Scientist: The target is a KilA-N domain protein from Bacteroides: MAELRILDFNGTQVSFVVGGRTVLVCVSELSKSLTKAQQPSRWLATKQAKELIRQISQMKRIQVESLVNVRHGGVINGTWMYAEVAVAYAKWLSPEIGKNCSEGIKEVIGVKTSK

The starting binder is a nanobody, numbered sequentially along its chain: QVKLEESGGGSVQAGGSLRLSCAASGHSLRILSMGWFRQVPGKEREGVARIRTSDGSTWYADSVRDRFTISQDNAKNTVYLQMNSLKLEDTAIYYCTLRIRLEFKPPLDVKVWGQGTQVTVSS

The two are predicted to dock like this:
């Protein structure tokens, strides 16, 4: 069964949903203190993001709608991305945020050793 | 965001009783089940009791059967654990848990953990 996990990156709390080796990252929480130009919707509109998402969709046989979930309101309010997509967005923001996102994904996957 | 408010823990003498409460809050929350795990330091967490919200069906660990009773108030998204005839072995941190459905594509069922509340039983 998947779990909801929250990790803290220097005072910024970021939500993860972890199921087996699949991770969803709430990337709007990564960017909430950043500018409007840095929000997930701005990256998602780029040619580079669209091509990357299409390639991941084909390689993993996962629909685009599953790789990127945009929700208003409710428990999952925000933009959620599968791990590979989330890392690409985080790297686009900065090398440091990219590193933090990658480390967070590794941490939540590794935490499941005692099941 | 989902928030869990746990209460009712504390210290009690063996043979006594405690009542734990766990209230879940969150907009448009679809709770499938609620329950408790407990953990003695240095040991793995173990399931204690759970209740399915749809039909009220319950499960109990053998070690607590007939002493603990789980109940729910679905209008308040709250679960209660009545703990009677407490034993020294019941000393642990008690974690409220939820199973909720998140409406991703595809939908996902996830477990959410509370912060835990200490229950201490003394002789």
């Amino acid at each position: 069964m998947a779990e909801l996990r929250i990790l803290d990156f220097n005072g910024t709390q970021v939500s993860f949903v972890v199921g087996g080796r699949t991770v969803l990252v709430c990337v709007s929480e990564l960017s909430k203190s950043l500018t409007k130009a840095q929000q997930p919707s701005r990256w998602l509109a780029t040619k580079q993001a669209k091509e990357l998402i299409r390639q991941i969709s084909q390689m993993k046989r996962i629909q685009v709608e599953s790789l990127v979930n945009v929700r208003h309101g409710g428990v999952i309010n925000g933009t959620w991305m599968y791990a590979e997509v989330a890392v690409a967005y985080a790297k686009w923001l900065s090398p440091e945020i990219g590193k933090n996102c990658s480390e967070g994904i590794k941490e939540v996957i590794g935490v499941k050793t005692s099941k | 965001q989902v928030k869990l408010e746990e209460s009712g823990g504390g210290s009690v003498q063996a043979g006594g009783s405690l009542r734990l409460s766990c209230a879940a809050s969150g907009h448009s929350l679809r709770i499938l089940s609620m329950g408790w795990f407990r953990q003695v330091p240095g040991k793995e967490r173990e399931g204690v009791a759970r209740i399915r919200t749809s039909d009220g069906s319950t499960w109990y660990a053998d070690s607590v059967r007939d002493r603990f009773t789980i109940s729910q108030d679905n209008a308040k998204n709250t679960v209660y654990l009545q703990m009677n005839s407490l034993k020294l072995e019941d000393t642990a941190i008690y974690y409220c848990t939820l199973r909720i459905r998140l409406e991703f594509k595809p939908p996902l069922d996830v477990k959410v953990w509370g912060q835990g509340t200490q229950v201490t039983v003394s002789s």

How does it sit?

Colleague: Every structure and outcome here is a computed estimate, not a measurement. Binder CDR3 residues K111 and V112 run alongside the target's N-terminal strand, while binder F104 lies among target V17, L24, N69, I76 and W80. CDR1 meets the target loop at G74 and V75. Each round modifies the best design so far, the template.

Scientist: We begin with R99I and F104W. R99 rests on target M1, and F104 occupies that largely hydrophobic patch. Do these replacements strengthen binding?

Colleague: No, predicted binding stays about the same, so the template stands. I99 still touches target M1. W104 keeps target L24, I76 and W80, trading V17 and N69 for R71. The patch seems to accept a larger ring.

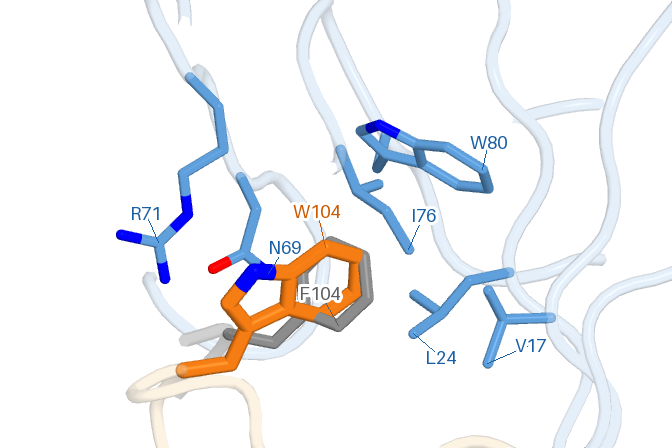
F104W beside target V17, L24, N69, R71, I76 and W80, with the old side chain gray, the new one orange and target residues blue. These views use one predicted model apiece and draw its polar contacts as dashes; a bond that most other predictions lack is treated as absent in the text.

Scientist: In L102R with L108D, L102 leans on target V75 and I76, and L108 grazes target V17 and L24. Your verdict: help, hindrance or neither?

Colleague: A large predicted hindrance, with no reliable placement for the binder. Charges are probably costly against these nonpolar surfaces, though either replacement could be responsible.

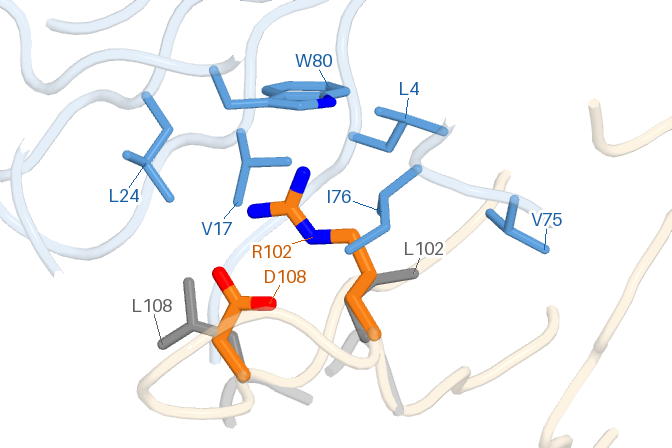
L102R and L108D, laid onto the template's pose, near target V17, L24, V75 and I76.

Scientist: Next come D109F and V110F. D109 skims target M1 and A2, while V110 sits against target A2 and E3. Gain, loss or neutral?

Colleague: Loss, predicted to be severe, and the binding arrangement becomes uncertain. Two bulky rings may crowd the neighboring strand pairing.

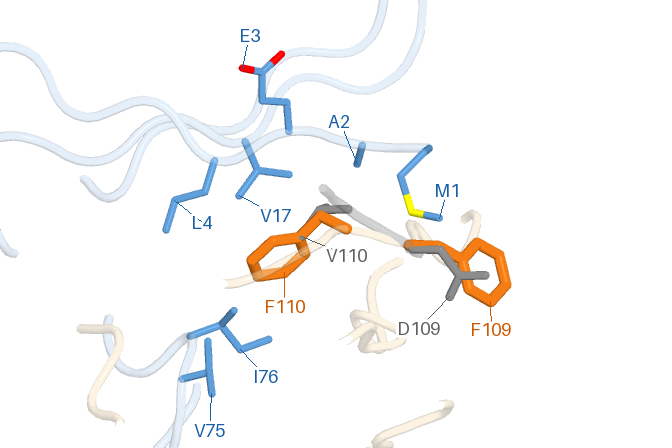
D109F and V110F near target M1, A2, E3 and L4.

Scientist: E103's backbone hydrogen-bonds to target R71, and V110 adjoins target A2 and E3. Is E103D with V110N likely to hurt the interaction?

Colleague: Yes, it likely hurts badly, and no convincing complex emerges. Aspartate keeps the charge, so I suspect the polar asparagine more: it gives up valine's strand-favoring, nonpolar shape.

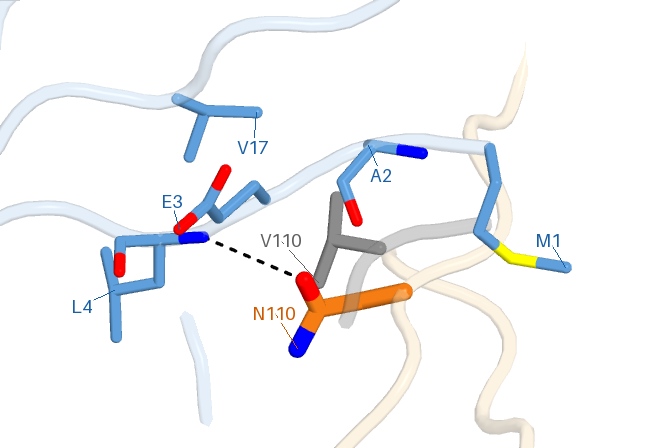
V110N near target A2, E3, L4 and V17.

Scientist: Take the same residues, E103 by target R71 and V110 by target A2 and E3. Does E103W with V110F strengthen binding?

Colleague: No, predicted binding gets much weaker, again without a dependable pose. V110F recurs with a different partner, suggesting limited room there, although it is not isolated.

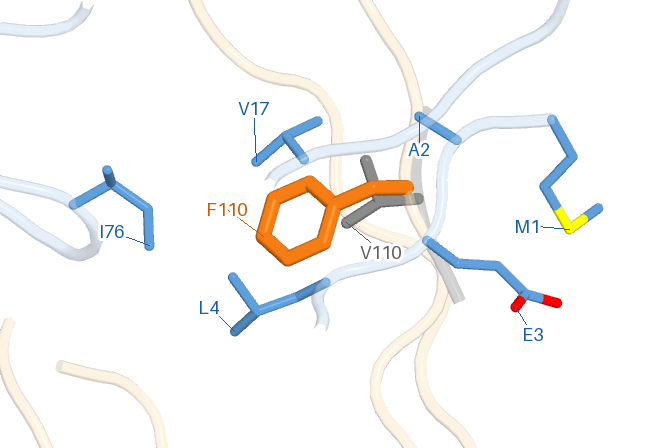
V110F near target A2, E3, V17 and I76.

Scientist: What is your verdict on F104V with K111E? F104 fills the patch around target L24 and W80, and K111's backbone pairs with target A2 and L4.

Colleague: Neither help nor hindrance in the prediction, so the template is unchanged. V104 retains target L24, N69 and W80 but loses V17 and I76, while binder L102 now reaches target W80, perhaps compensating. E111 keeps the pairing, which needs no particular side-chain charge.

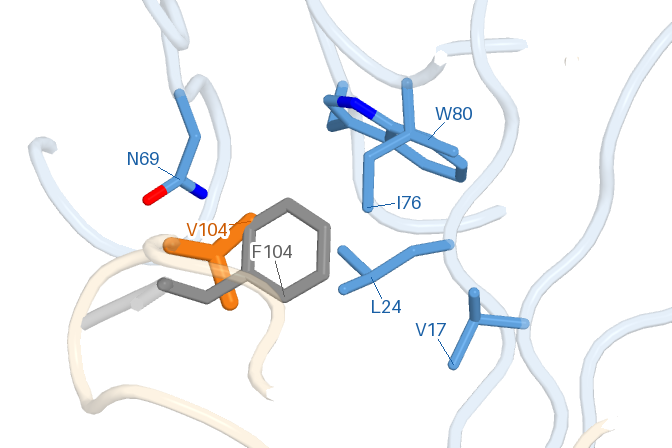
F104V among target V17, L24, N69, I76 and W80.

Scientist: How would you label F104Y with L108R? F104 sits in that patch, and L108 just brushes target V17 and L24.

Colleague: A large predicted loss, with the binder's position unresolved. A hydroxyl or a charge may suit this greasy surface poorly. Both variants that put a charge at 108 fare badly, but each carries another replacement.

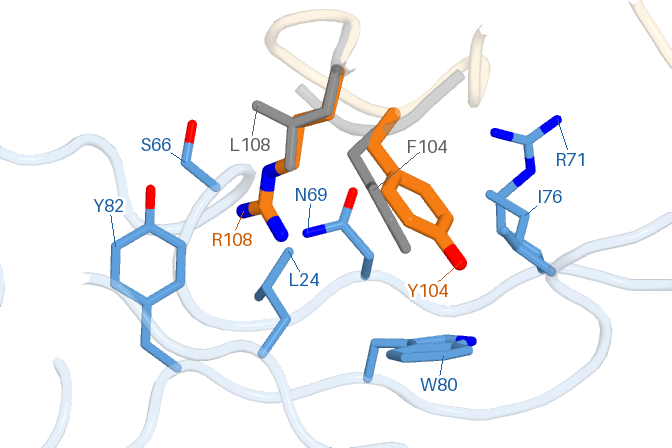
F104Y and L108R, laid onto the template's pose, near target L24, N69, R71, I76 and W80.

Scientist: D109 lightly touches target M1 and A2, and V110 contacts target A2 and E3. Would D109W with V110F hurt?

Colleague: Yes, it is expected to hurt greatly, and no trustworthy pose results. As with the earlier pair of rings, crowding beside the target's N-terminal strand is plausible.

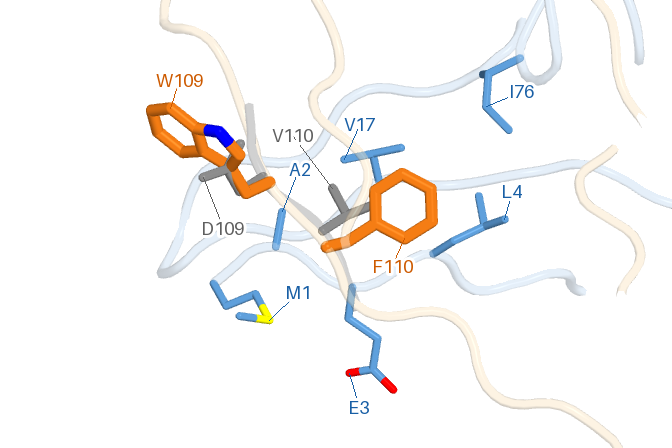
D109W and V110F near target M1, A2, E3 and L4.

Scientist: Now S28G and K111R. S28 grazes target G74 and V75, and K111 pairs with target A2 and L4. Do they strengthen binding?

Colleague: Yes, predicted binding strengthens, and both enter the template. R111 keeps the backbone bonds and adds contact with target M1, while G28 has no steady partner. Arginine's long side chain may cover the methionine, or glycine may relax CDR1; their contributions cannot be separated.

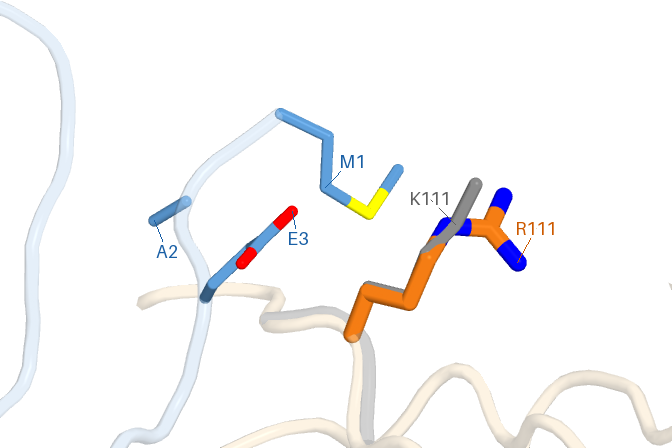
K111R beside target M1, A2 and E3.

Scientist: Your verdict on F104V with V110L? In this template F104 touches target L24, N69, I76 and W80, and V110 touches target A2 and E3.

Colleague: A major predicted hindrance. V104 leaves the patch and only brushes target R71, while L110 keeps target A2 but loses E3. Since F104V was tolerated earlier, leucine may be displacing the loop, though the template also differs.

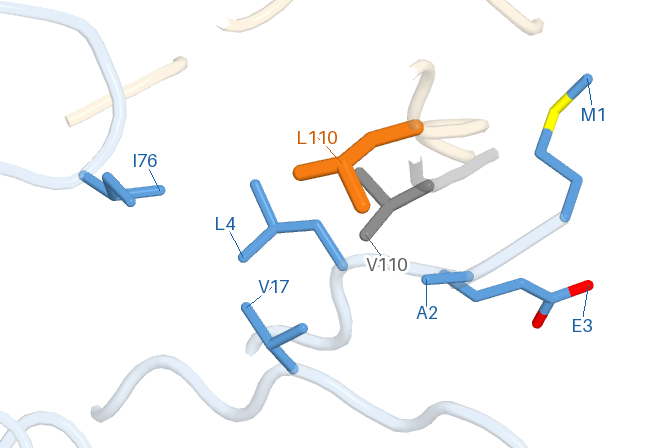
V110L near target A2, E3, L4 and V17.

Scientist: E103 now only skims target R71 and I76, while R111 touches target M1 and pairs with A2 and L4. Is E103P with R111E a gain, loss or neutral?

Colleague: Neutral, as modelled, so neither is kept. P103 rests on target I76 and makes a backbone hydrogen bond to target R71. E111 preserves arginine's contacts, again suggesting that positive charge is dispensable there.

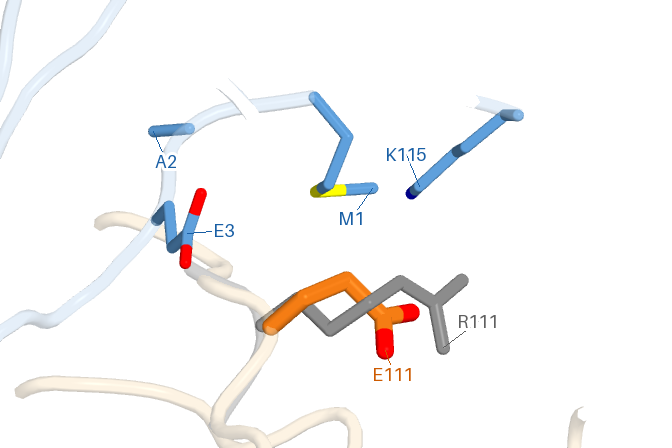
R111E near target M1, A2, E3 and K115.

Scientist: Is E103P with K105P likely to hurt? E103 lies loosely by target R71 and I76, and K105's backbone hydrogen-bonds to target S66.

Colleague: No, it should actually help, by prediction, and this becomes the template. P103 bonds through its backbone to target R71 and lies against V75 and I76. P105 keeps the bond to target S66 and adds E65 and N69. The prolines probably stiffen the loop around binder F104 while supplying nonpolar surface.

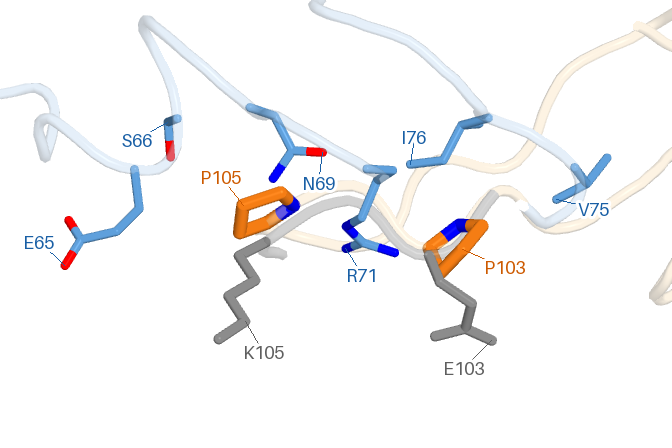
E103P and K105P near target E65, S66, N69, R71, V75 and I76.

Scientist: L29 is in faint contact with target V75, and D109's backbone now bonds to target A2. Does L29Y with D109E strengthen binding?

Colleague: No, predicted binding weakens sharply. Y29 settles on target V75, but binder L102 and P103 lose that residue. E109 loses the bond to target A2, and P105 its bond to target S66. Either tyrosine competing for V75 or the longer acid might unsettle CDR3.

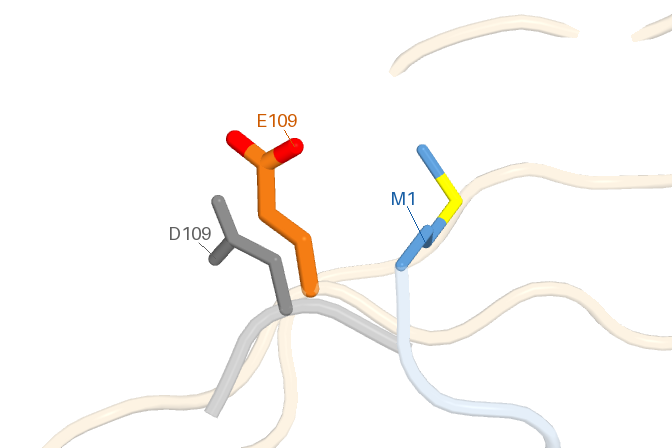
D109E beside target M1.

Scientist: Help, hindrance or neither for F104V with R111Q? F104 contacts target V17, L24, I76 and W80, and R111 meets target M1, A2 and L4.

Colleague: A large predicted hindrance, with no credible binding geometry. A similar pair was neutral in the starting design, and the contacts don't explain the difference. Perhaps the stiffer loop cannot compensate for a smaller residue at 104.

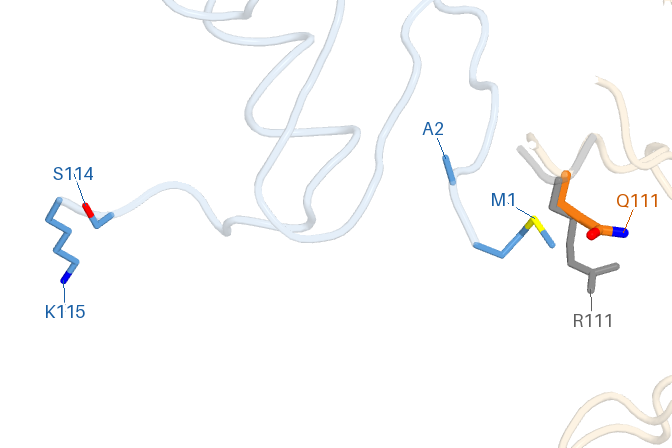
R111Q near target M1, A2, S114 and K115.

Scientist: Label R99I with L102F. R99 rests on target M1, and L102 on target V75 and I76.

Colleague: A predicted gain, and both join the template. I99 keeps target M1, while F102 holds target V75 and I76 and also reaches V17. Binder V2 replaces H27 in bonding to target V75's backbone, and binder Q1 gains target N77 and W80. The ring plausibly extends hydrophobic coverage, but R99I may contribute too.

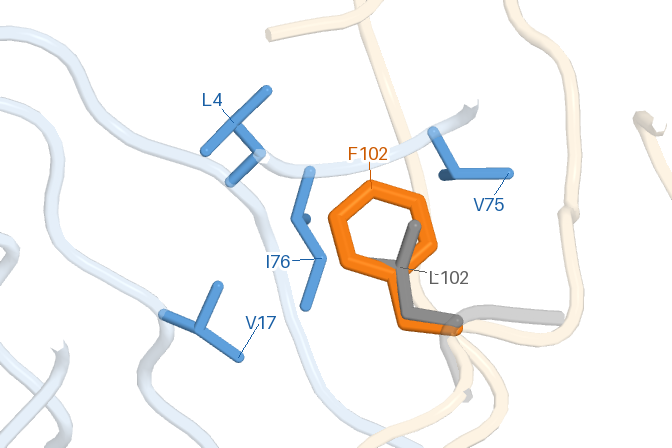
L102F near target L4, V17, V75 and I76.

Scientist: R111 touches target M1 and pairs with A2 and L4, and V112 lies against target L4. Would R111L with V112I hurt?

Colleague: Yes, it is predicted to hurt considerably. Both positions keep their contacts, so these offer little explanation. Elsewhere, binder Q1 loses target W80, P103 loses target V75 and F104 loses target V17, hinting at a shifted fit.

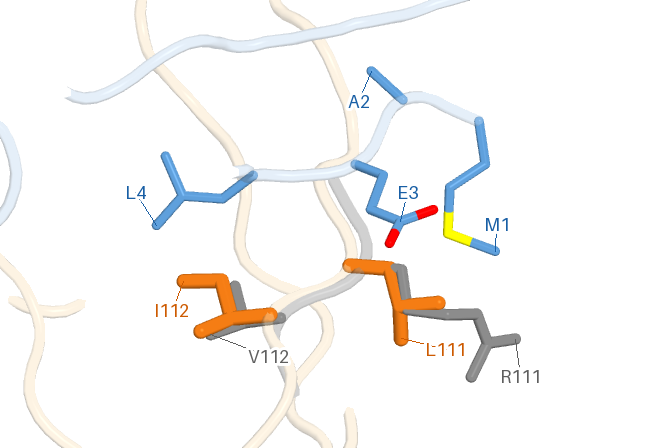
R111L and V112I beside target M1, A2, E3 and L4.

Scientist: Which design comes out best overall?

Colleague: The one carrying S28G, R99I, L102F, E103P, K105P and K111R. Its modelled interface is confident, and its predicted binding is far better than the start's: QVKLEESGGGSVQAGGSLRLSCAASGHGLRILSMGWFRQVPGKEREGVARIRTSDGSTWYADSVRDRFTISQDNAKNTVYLQMNSLKLEDTAIYYCTLIIRFPFPPPLDVRVWGQGTQVTVSS

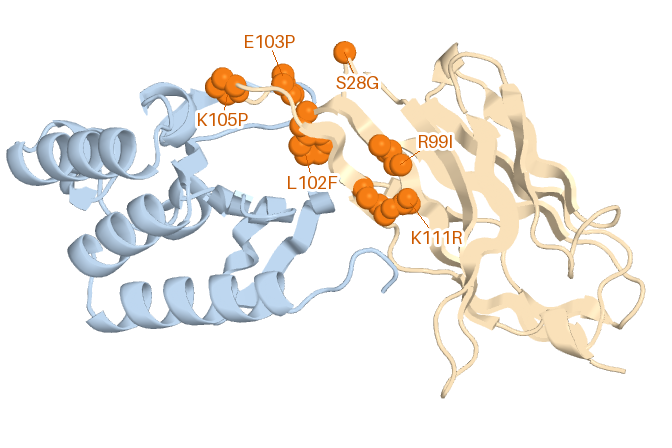
The final complex, with the target pale blue, the binder pale orange and side chains that differ from the start as orange spheres.

Scientist: What does this target want from a binder?

Colleague: The predictions favor backbone pairing between binder 109 and 111 and target A2 and L4, with aspartate at 109 and valines at 110 and 112. Arginine works at 111, though glutamate is tolerated. They also favor hydrophobic coverage of target V17, L24, V75, I76 and W80 by phenylalanines at binder 102 and 104, with prolines at 103 and 105 whose backbones bond to target R71 and S66. Binder Q1, V2 and CDR1 hold the target loop around V75.

They disfavor larger or polar residues at 110, enlarging 109, and charges at 102 or 108, and shrinking 104 looks risky. Because every replacement comes with a partner, these preferences for single positions remain inferences.